Q: On the face of dihydrofolate reductase from Parvularculaceae considered here, one acidic side chain, a glutamate, stands out near lysines and arginines. What meets it? The target sequence, possibly one domain of the protein, is: MIDRQTNIRLAIVVAMARNYVIGKDDGLPWQLPDDLKWFRQVTMGKPIIMGRVTFDSIGKALPGRDNIVISRNNDFQEGNVTVAGDMEDAIAIAEAFAIARDVNEIAIIGGAQIYAEALPNVSRLYLTEIDADIEGDTFFPTFSMDEWDRSVAQEITSDDRNQYAARMLTLDRKA
The starting minibinder, 64 residues long, is: MKKRKITAEEFIEYFKDAIEEFGLDLDDVKEGYKRYSKRRNITDEEDLKKSYNFVERLYYLTKD

Predicted structure:
Amino acid sequence: MIDRQTNIRLAIVVAMARNYVIGKDDGLPWQLPDDLKWFRQVTMGKPIIMGRVTFDSIGKALPGRDNIVISRNNDFQEGNVTVAGDMEDAIAIAEAFAIARDVNEIAIIGGAQIYAEALPNVSRLYLTEIDADIEGDTFFPTFSMDEWDRSVAQEITSDDRNQYAARMLTLDRKA
Amino acid sequence: MKKRKITAEEFIEYFKDAIEEFGLDLDDVKEGYKRYSKRRNITDEEDLKKSYNFVERLYYLTKD
């Protein structure tokens, strides 16, 4: 029997403005179709963890991904999602899904409270850095870029479809 | 002035050209709208305009 050890990485996927805004009025305060394509590319085939507000904002379970929704409300039920009572339970469920799919990454997709709870334990950020200050009411938690090695995966120029220029970064936590 | 929440059917009629252009399943749009609107009161055309991101999200996040 061959002993295979698979380390399952916990990652955050987020798009944020220069002023750390990630949302306004339970939605995105920008139109960036290419960021939505990047989000899909990064999350497809993986377990995804989100809060109840983010699930309601998206509007349905995302196909091709194991959807895990953290809700402390016992009356929340959705047939196409798995409900977890807290982050620890969500991660355990996601790890089981990752093993079953033979993938080594779990994606945390928000919202702000979920990002704050997860950030100490993630080793990777898929960060879309939007080159603008944007008015909003929801923010990513403050973090130190010095703790992360960055690489640029893709760039968006502002045009008739993408409202702002942006860069898709992969941030790996320094050892 | 009397305001009521726009139904899923009214939402679909307003966005019907986008839904058809993107090839979205109508039953999926109905179900998604019900969840989306639980936290938002969409009661008139101005509120509908603010909801444009929902249809775009369904298209780009769920497209194969």

A: The glutamate is the target's Glu78, and the binder's Arg35, on its second helix, forms a salt bridge with it. Nearby, the binder's third helix lies along the target's Leu36, Phe39 and Ile58, and its loop residue Arg40 reaches the target's Asp25. These structures, and every effect discussed below, come from a structure prediction model's view of the interface; no experiment has confirmed them.

Q: Start with that arginine. Should I expect Arg35Val to leave binding to the target intact, or change it?

A: Change it, for the worse, and by a large predicted margin, so the starting design stays the working design. Arg35 packs against the target's Phe55, Gly59 and Glu78 and pairs with Glu78's charge. With valine, the model no longer places the binder confidently. Probably the lost positive charge matters, since valine cannot answer an acidic partner.

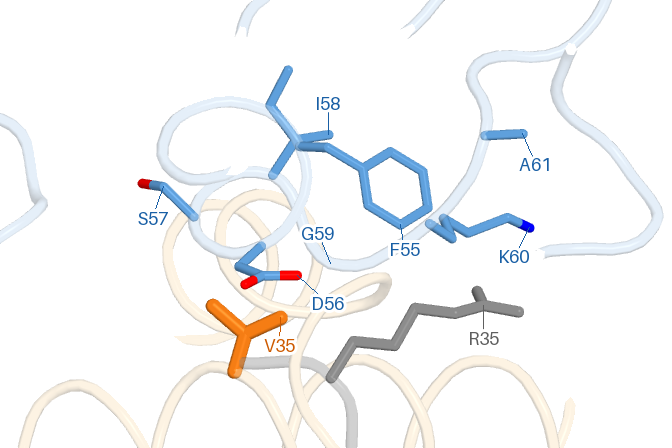
Arg35Val laid onto the earlier pose, with the old side chain gray, the new one orange and target residues including Phe55, Gly59 and Lys60 blue. In every panel, a dashed line is a polar contact in that particular model; the text goes by what most predictions agree on, which may be fewer bonds.

Q: Step 2 moves to the loop at the binder's far end. Does Asp64Glu strengthen or weaken the complex with the target?

A: It weakens it, according to the prediction, and the mutation is dropped. Asp64 makes only slight contact with the target's Arg40, and the glutamate variant has no reliable modelled position. Both residues are negatively charged, glutamate being longer, so the contacts do not really explain the loss.

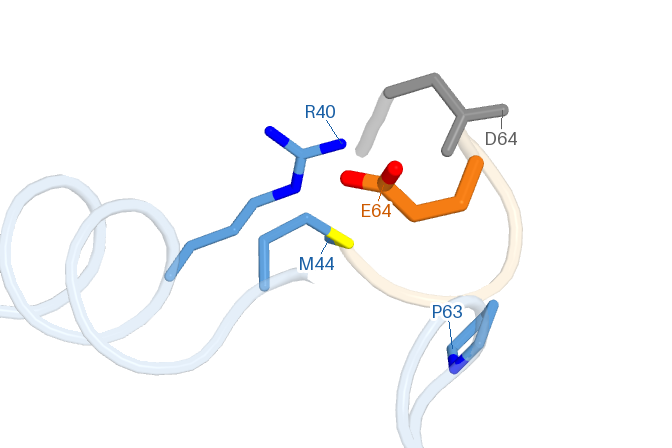
Asp64Glu laid onto the earlier pose, near the target's Arg40, Met44 and Pro63.

Q: What is the expected binding outcome of Arg40Met, in the loop after the second helix?

A: Probably much diminished binding, so the working design is still the starting one. The binder's Arg40 side chain hydrogen-bonds to the backbone of the target's Asp25. The methionine variant yields no trustworthy interface. A likely reason is that methionine is uncharged and cannot replace that hydrogen bond.

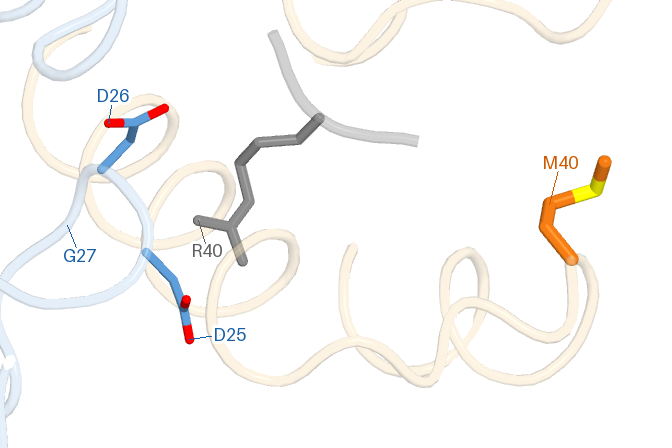
Arg40Met laid onto the earlier pose, beside the target's Asp25, Asp26 and Gly27.

Q: Now the third helix. Should I expect Leu58Phe to leave binding intact, or change it?

A: Change it, for the better, the model predicts, and Phe58 joins the working design. Leu58 packs on the target's Lys60; Phe58 covers Gly59 as well, perhaps because its aromatic ring is larger. Elsewhere, the binder's Lys38 gains a salt bridge with the target's Asp56, and the backbone of the binder's Asp64 gains a hydrogen bond to the target's Arg40. Thr62 loses its packing on the target's Pro63.

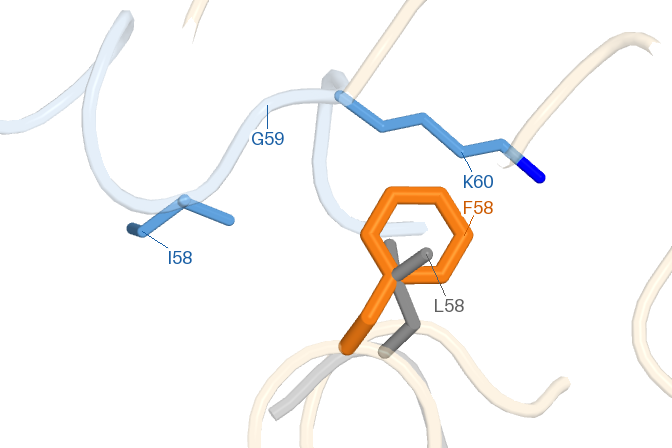
Leu58Phe beside the target's Ile58, Gly59 and Lys60.

Q: Next door is an arginine. Does Arg57Ile strengthen or weaken the complex?

A: Neither, by the prediction: the two score about the same, and arginine is kept. Arg57 packs on the target's Leu28 and Leu36 and hydrogen-bonds to the target's Ser57. Ile57 keeps the packing but loses the hydrogen bonds. Its greasy side chain may suit the two leucines well enough to offset that loss.

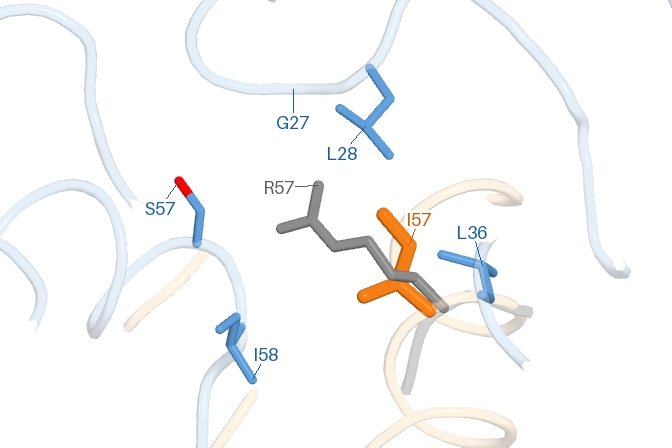
Arg57Ile near the target's Leu28, Leu36 and Ser57.

Q: What is the expected outcome of Asn53Gln, one turn earlier on the same helix?

A: Probably improved binding, so Gln53 is carried forward. Both side chains hydrogen-bond to the backbone of the target's Leu28. Glutamine has the same amide on a longer chain, which may suit this spot, but the contacts do not show why it gains. In fact two others disappear: the binder's Asp28 no longer packs on the target's Lys60, and its Arg57 loses the hydrogen bond to the backbone of the target's Ser57.

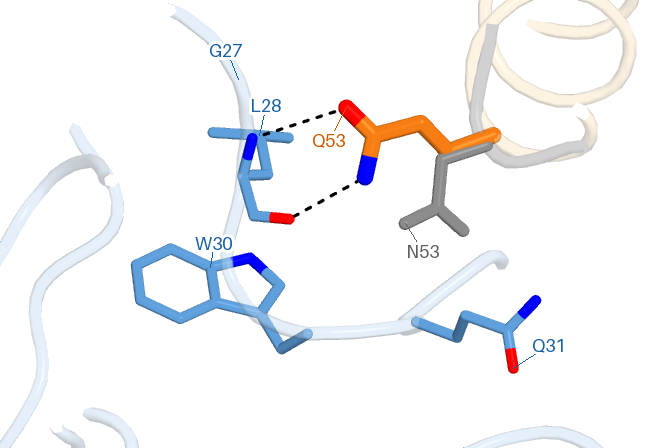
Asn53Gln near the target's Gly27, Leu28, Trp30 and Gln31.

Q: Should I expect Phe54Leu, the neighboring residue, to leave binding intact, or change it?

A: Change it, for the worse, with a large predicted drop; phenylalanine stays. Phe54 only grazes the target's Ser57, Ile58 and Gly59, yet with leucine the model loses its confident placement of the binder. Leucine is not aromatic, which may matter, but such slight contact does not account for so big an effect.

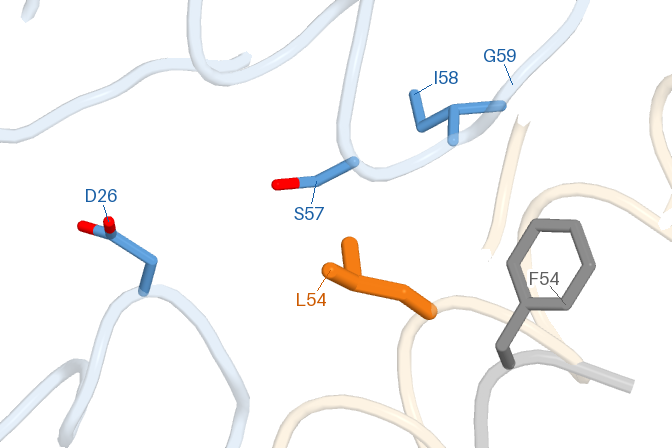
Phe54Leu laid onto the earlier pose, near the target's Asp26, Ser57, Ile58 and Gly59.

Q: Does Thr62Ser, near the end of the third helix, strengthen or weaken the complex?

A: It weakens it greatly in the prediction, and threonine remains. Thr62 packs on the target's Lys60, whereas the serine variant gives no dependable contacts to read. Serine keeps the hydroxyl but lacks threonine's methyl group, so the lost bulk is a plausible cause.

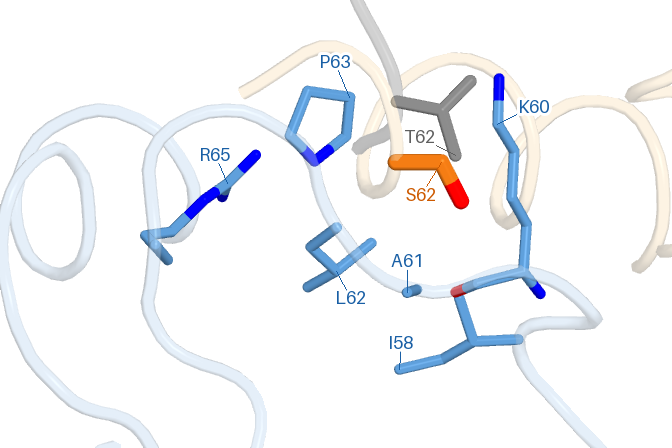
Thr62Ser laid onto the earlier pose, near the target's Lys60, Leu62 and Pro63.

Q: Arg57Ile comes up again, now with Gln53 in place. What is its expected outcome here?

A: Probably much diminished binding, unlike before, and Arg57 is retained. In this background it packs on the target's Leu36, and the isoleucine variant is not confidently docked. The same mutation was neutral before Gln53 arrived, so its effect seems to depend on its surroundings. The contacts do not say how.

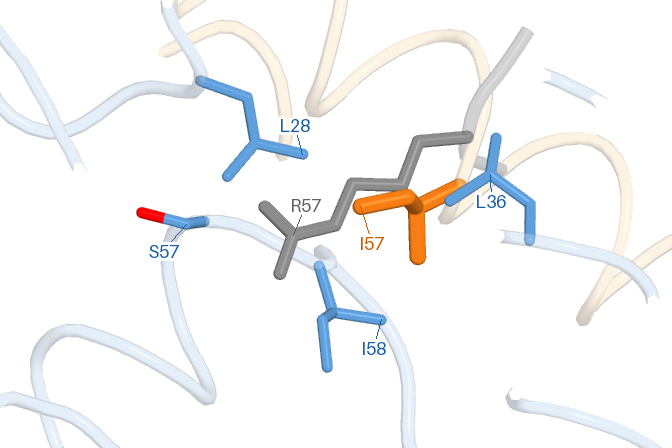
Arg57Ile laid onto the earlier pose, near the target's Leu28, Leu36, Ser57 and Ile58.

Q: Should I expect Leu61Met, also on the third helix, to leave binding intact, or change it?

A: Change it, for the worse and by a lot, on the model's estimate, so the mutation is set aside. Leu61 packs among the target's Leu36, Phe39 and Ile58, and its backbone hydrogen-bonds to the target's Arg65. No firm interface is predicted with methionine. Both side chains are greasy, but methionine is longer and more flexible, which may fit this cluster less well.

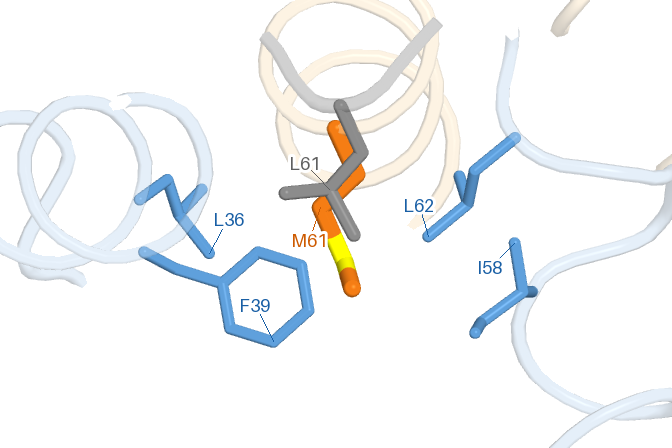
Leu61Met near the target's Leu36, Phe39, Ile58 and Leu62.

Q: Back to position 62, this time with a larger residue. Does Thr62Tyr strengthen or weaken the complex?

A: It weakens it, again by a large predicted margin, and Thr62 stays. The packing on the target's Lys60 cannot be confirmed once tyrosine is there. Tyrosine also carries a hydroxyl but is far bulkier. Since smaller serine fails too, the position seems sensitive to size in both directions.

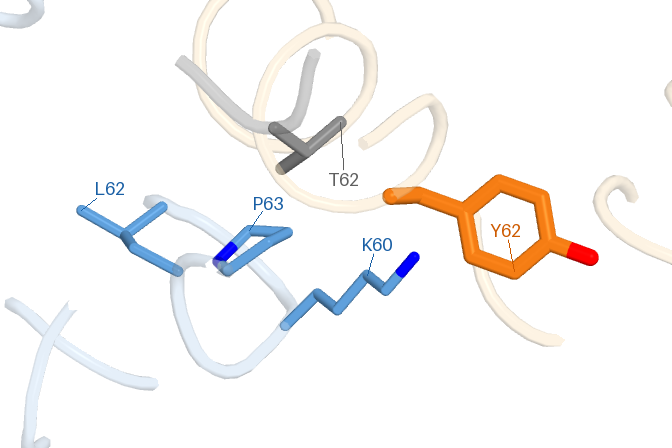
Thr62Tyr laid onto the earlier pose, near the target's Lys60, Leu62 and Pro63.

Q: What is the expected outcome of Asp64Tyr, in the end loop?

A: Probably much diminished binding, leaving the working design unchanged. The backbone of Asp64 now hydrogen-bonds to the target's Arg40, and the tyrosine variant has no well-defined modelled interface. Losing a negative charge beside an arginine may hurt. Charge cannot be the whole story, though, because glutamate also did worse here.

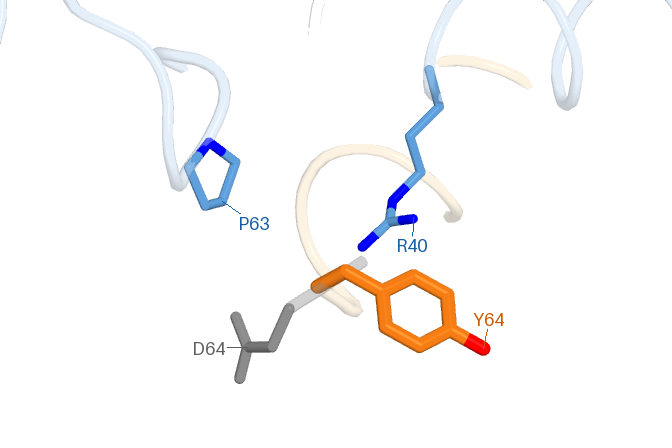
Asp64Tyr laid onto the earlier pose, beside the target's Arg40 and Pro63.

Q: Should I expect Arg35Tyr, on the second helix, to leave binding intact, or change it?

A: Change it, for the worse, with another large predicted fall; arginine is kept. Arg35 packs on the target's Phe55, Asp56, Gly59 and Glu78, hydrogen-bonds to Gly59's backbone and pairs with Glu78. Tyrosine leaves the binder's placement uncertain. Like valine, it lacks the positive charge, which fits both results.

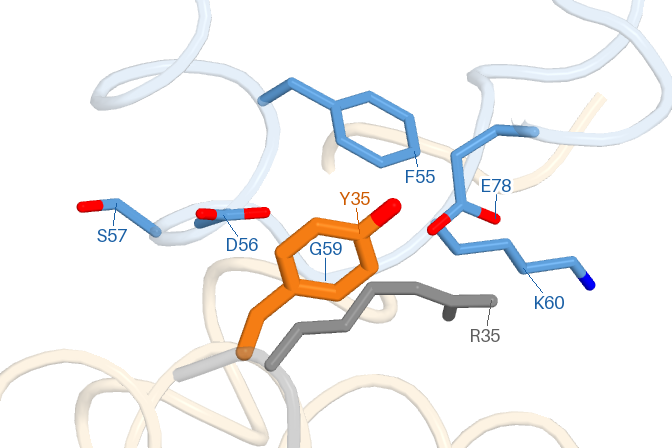
Arg35Tyr laid onto the earlier pose, near the target's Phe55, Asp56, Gly59 and Glu78.

Q: Does Gly32Asn, one turn before that arginine, strengthen or weaken the complex?

A: It weakens it severely, the model predicts, and glycine remains. Gly32 sits very lightly against the target's Asp56 and Gly59. Asparagine puts a side chain where there was none, and the predicted docking is no longer reliable. Crowding is the likely reason.

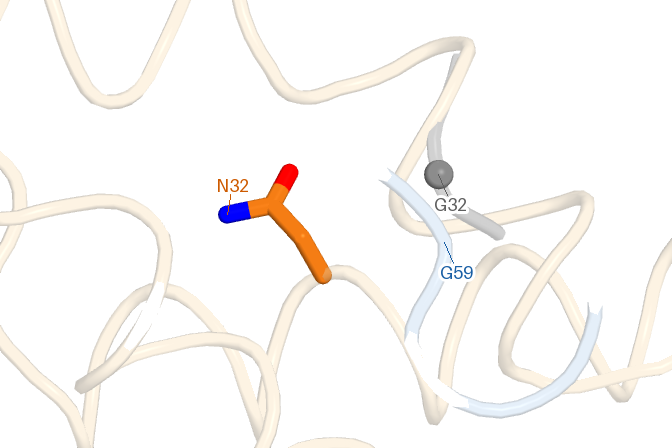
Gly32Asn laid onto the earlier pose, beside the target's Gly59.

Q: What is the expected outcome of Tyr60Phe, on the third helix?

A: Probably much diminished binding, so tyrosine stays in the working design. Tyr60 packs on the target's Pro33, Leu36 and Lys37, and phenylalanine leaves no confident interface. It keeps the ring and removes only the hydroxyl, so that polar group may matter, although the working design's contacts show no partner for it.

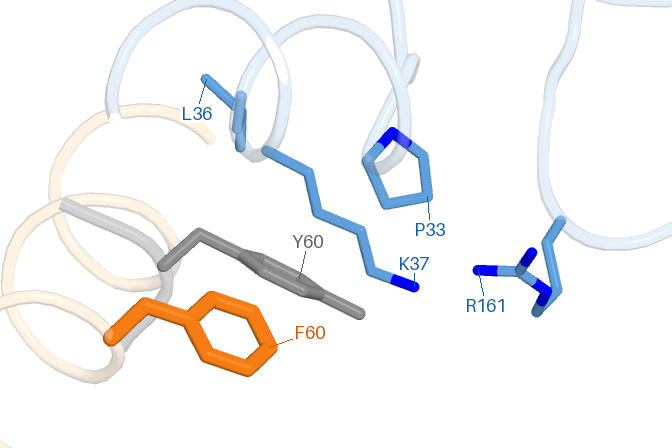
Tyr60Phe laid onto the earlier pose, near the target's Pro33, Leu36, Lys37 and Arg161.

Q: Position 57 again. Should I expect Arg57Asn to leave binding intact, or change it?

A: Change it, for the better, by the model's reckoning, and Asn57 is carried forward. Both arginine and asparagine pack on the target's Leu36. Meanwhile the binder's Gln53 gains a hydrogen bond to the backbone of the target's Trp30, which may contribute. Asparagine is smaller and uncharged but still polar, a combination that may suit this spot.

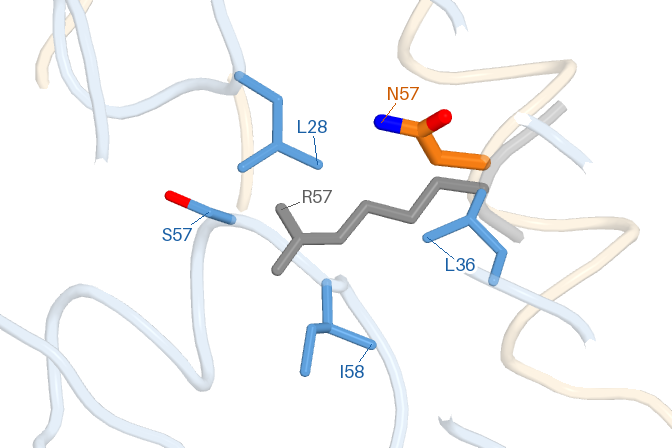
Arg57Asn near the target's Leu28, Leu36, Ser57 and Ile58.

Q: With Asn57 present, does Phe54Leu strengthen or weaken the complex?

A: It weakens it, with the same large predicted loss as before, and Phe54 is kept. It still only brushes the target's Ser57, Ile58 and Gly59, and leucine again costs the model its confident pose. An aromatic residue seems to be needed, for reasons these few contacts do not reveal.

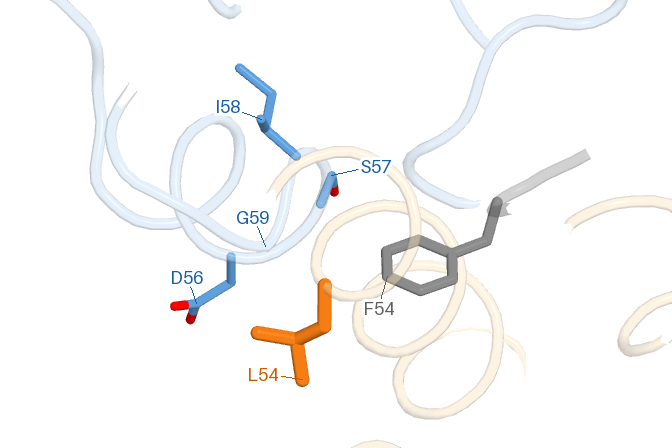
Phe54Leu laid onto the earlier pose, near the target's Asp56, Ser57, Ile58 and Gly59.

Q: What is the expected outcome of Asn57Phe?

A: Probably much diminished binding, so Asn57 stays. Asparagine packs on the target's Leu36; with phenylalanine, no arrangement of the two proteins is predicted with confidence. Phenylalanine is much larger and not polar, so it may be too bulky here, even beside a greasy leucine.

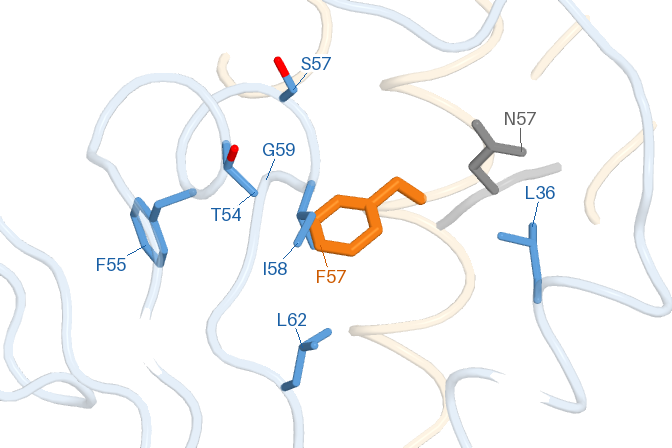
Asn57Phe laid onto the earlier pose, near the target's Leu36, Phe55, Ser57 and Ile58.

Q: Should I expect Asp44Ser, in the loop between the second and third helices, to leave binding intact, or change it?

A: Change it, for the better, the prediction says, and Ser44 enters the working design. Neither residue holds a steady contact with the target. The mutation removes a negative charge, but the contacts offer no explanation for the gain.

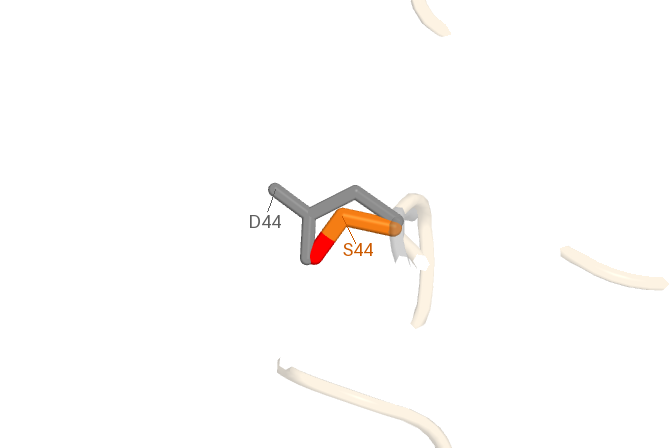
Asp44Ser, with no target residue close enough to be drawn.

Q: What is the best design overall, and how does it compare with the start?

A: It combines Leu58Phe, Asn53Gln, Arg57Asn and Asp44Ser, and it is predicted to be far better than the start, with a confident modelled interface. Its sequence is: MKKRKITAEEFIEYFKDAIEEFGLDLDDVKEGYKRYSKRRNITSEEDLKKSYQFVENFYYLTKD

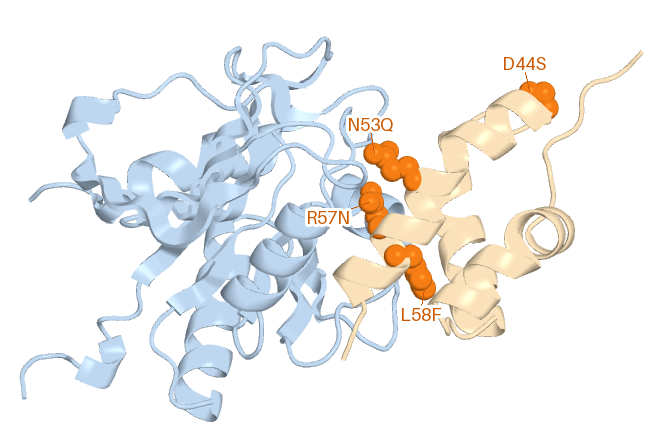
The whole final complex, with the target pale blue, the binder pale orange and the side chains that differ from the start shown as orange spheres.

Q: So what does this target want from a binder?

A: The predictions favor a positive charge at binder position 35, facing the target's Glu78, and an arginine at 40 that can hydrogen-bond to the backbone at Asp25. On the third helix they favor leucine at 61 against the target's Leu36, Phe39 and Ile58, tyrosine at 60, and phenylalanine at 58 over Gly59 and Lys60. Glutamine at 53 suits the backbone near Leu28 and Trp30.

Some positions have narrow limits. Threonine at 62 does better than either a smaller or a much larger residue. Position 57 favors asparagine over bulky phenylalanine, while isoleucine's effect depends on the background. Phe54 and Asp64 are best left alone, though their contacts do not fully explain why. The predictions also advise against adding a side chain at Gly32 or giving up the charge at 35. The gain from serine at 44 is a reminder that a residue without steady target contact can still shift the prediction, for reasons the interface does not show.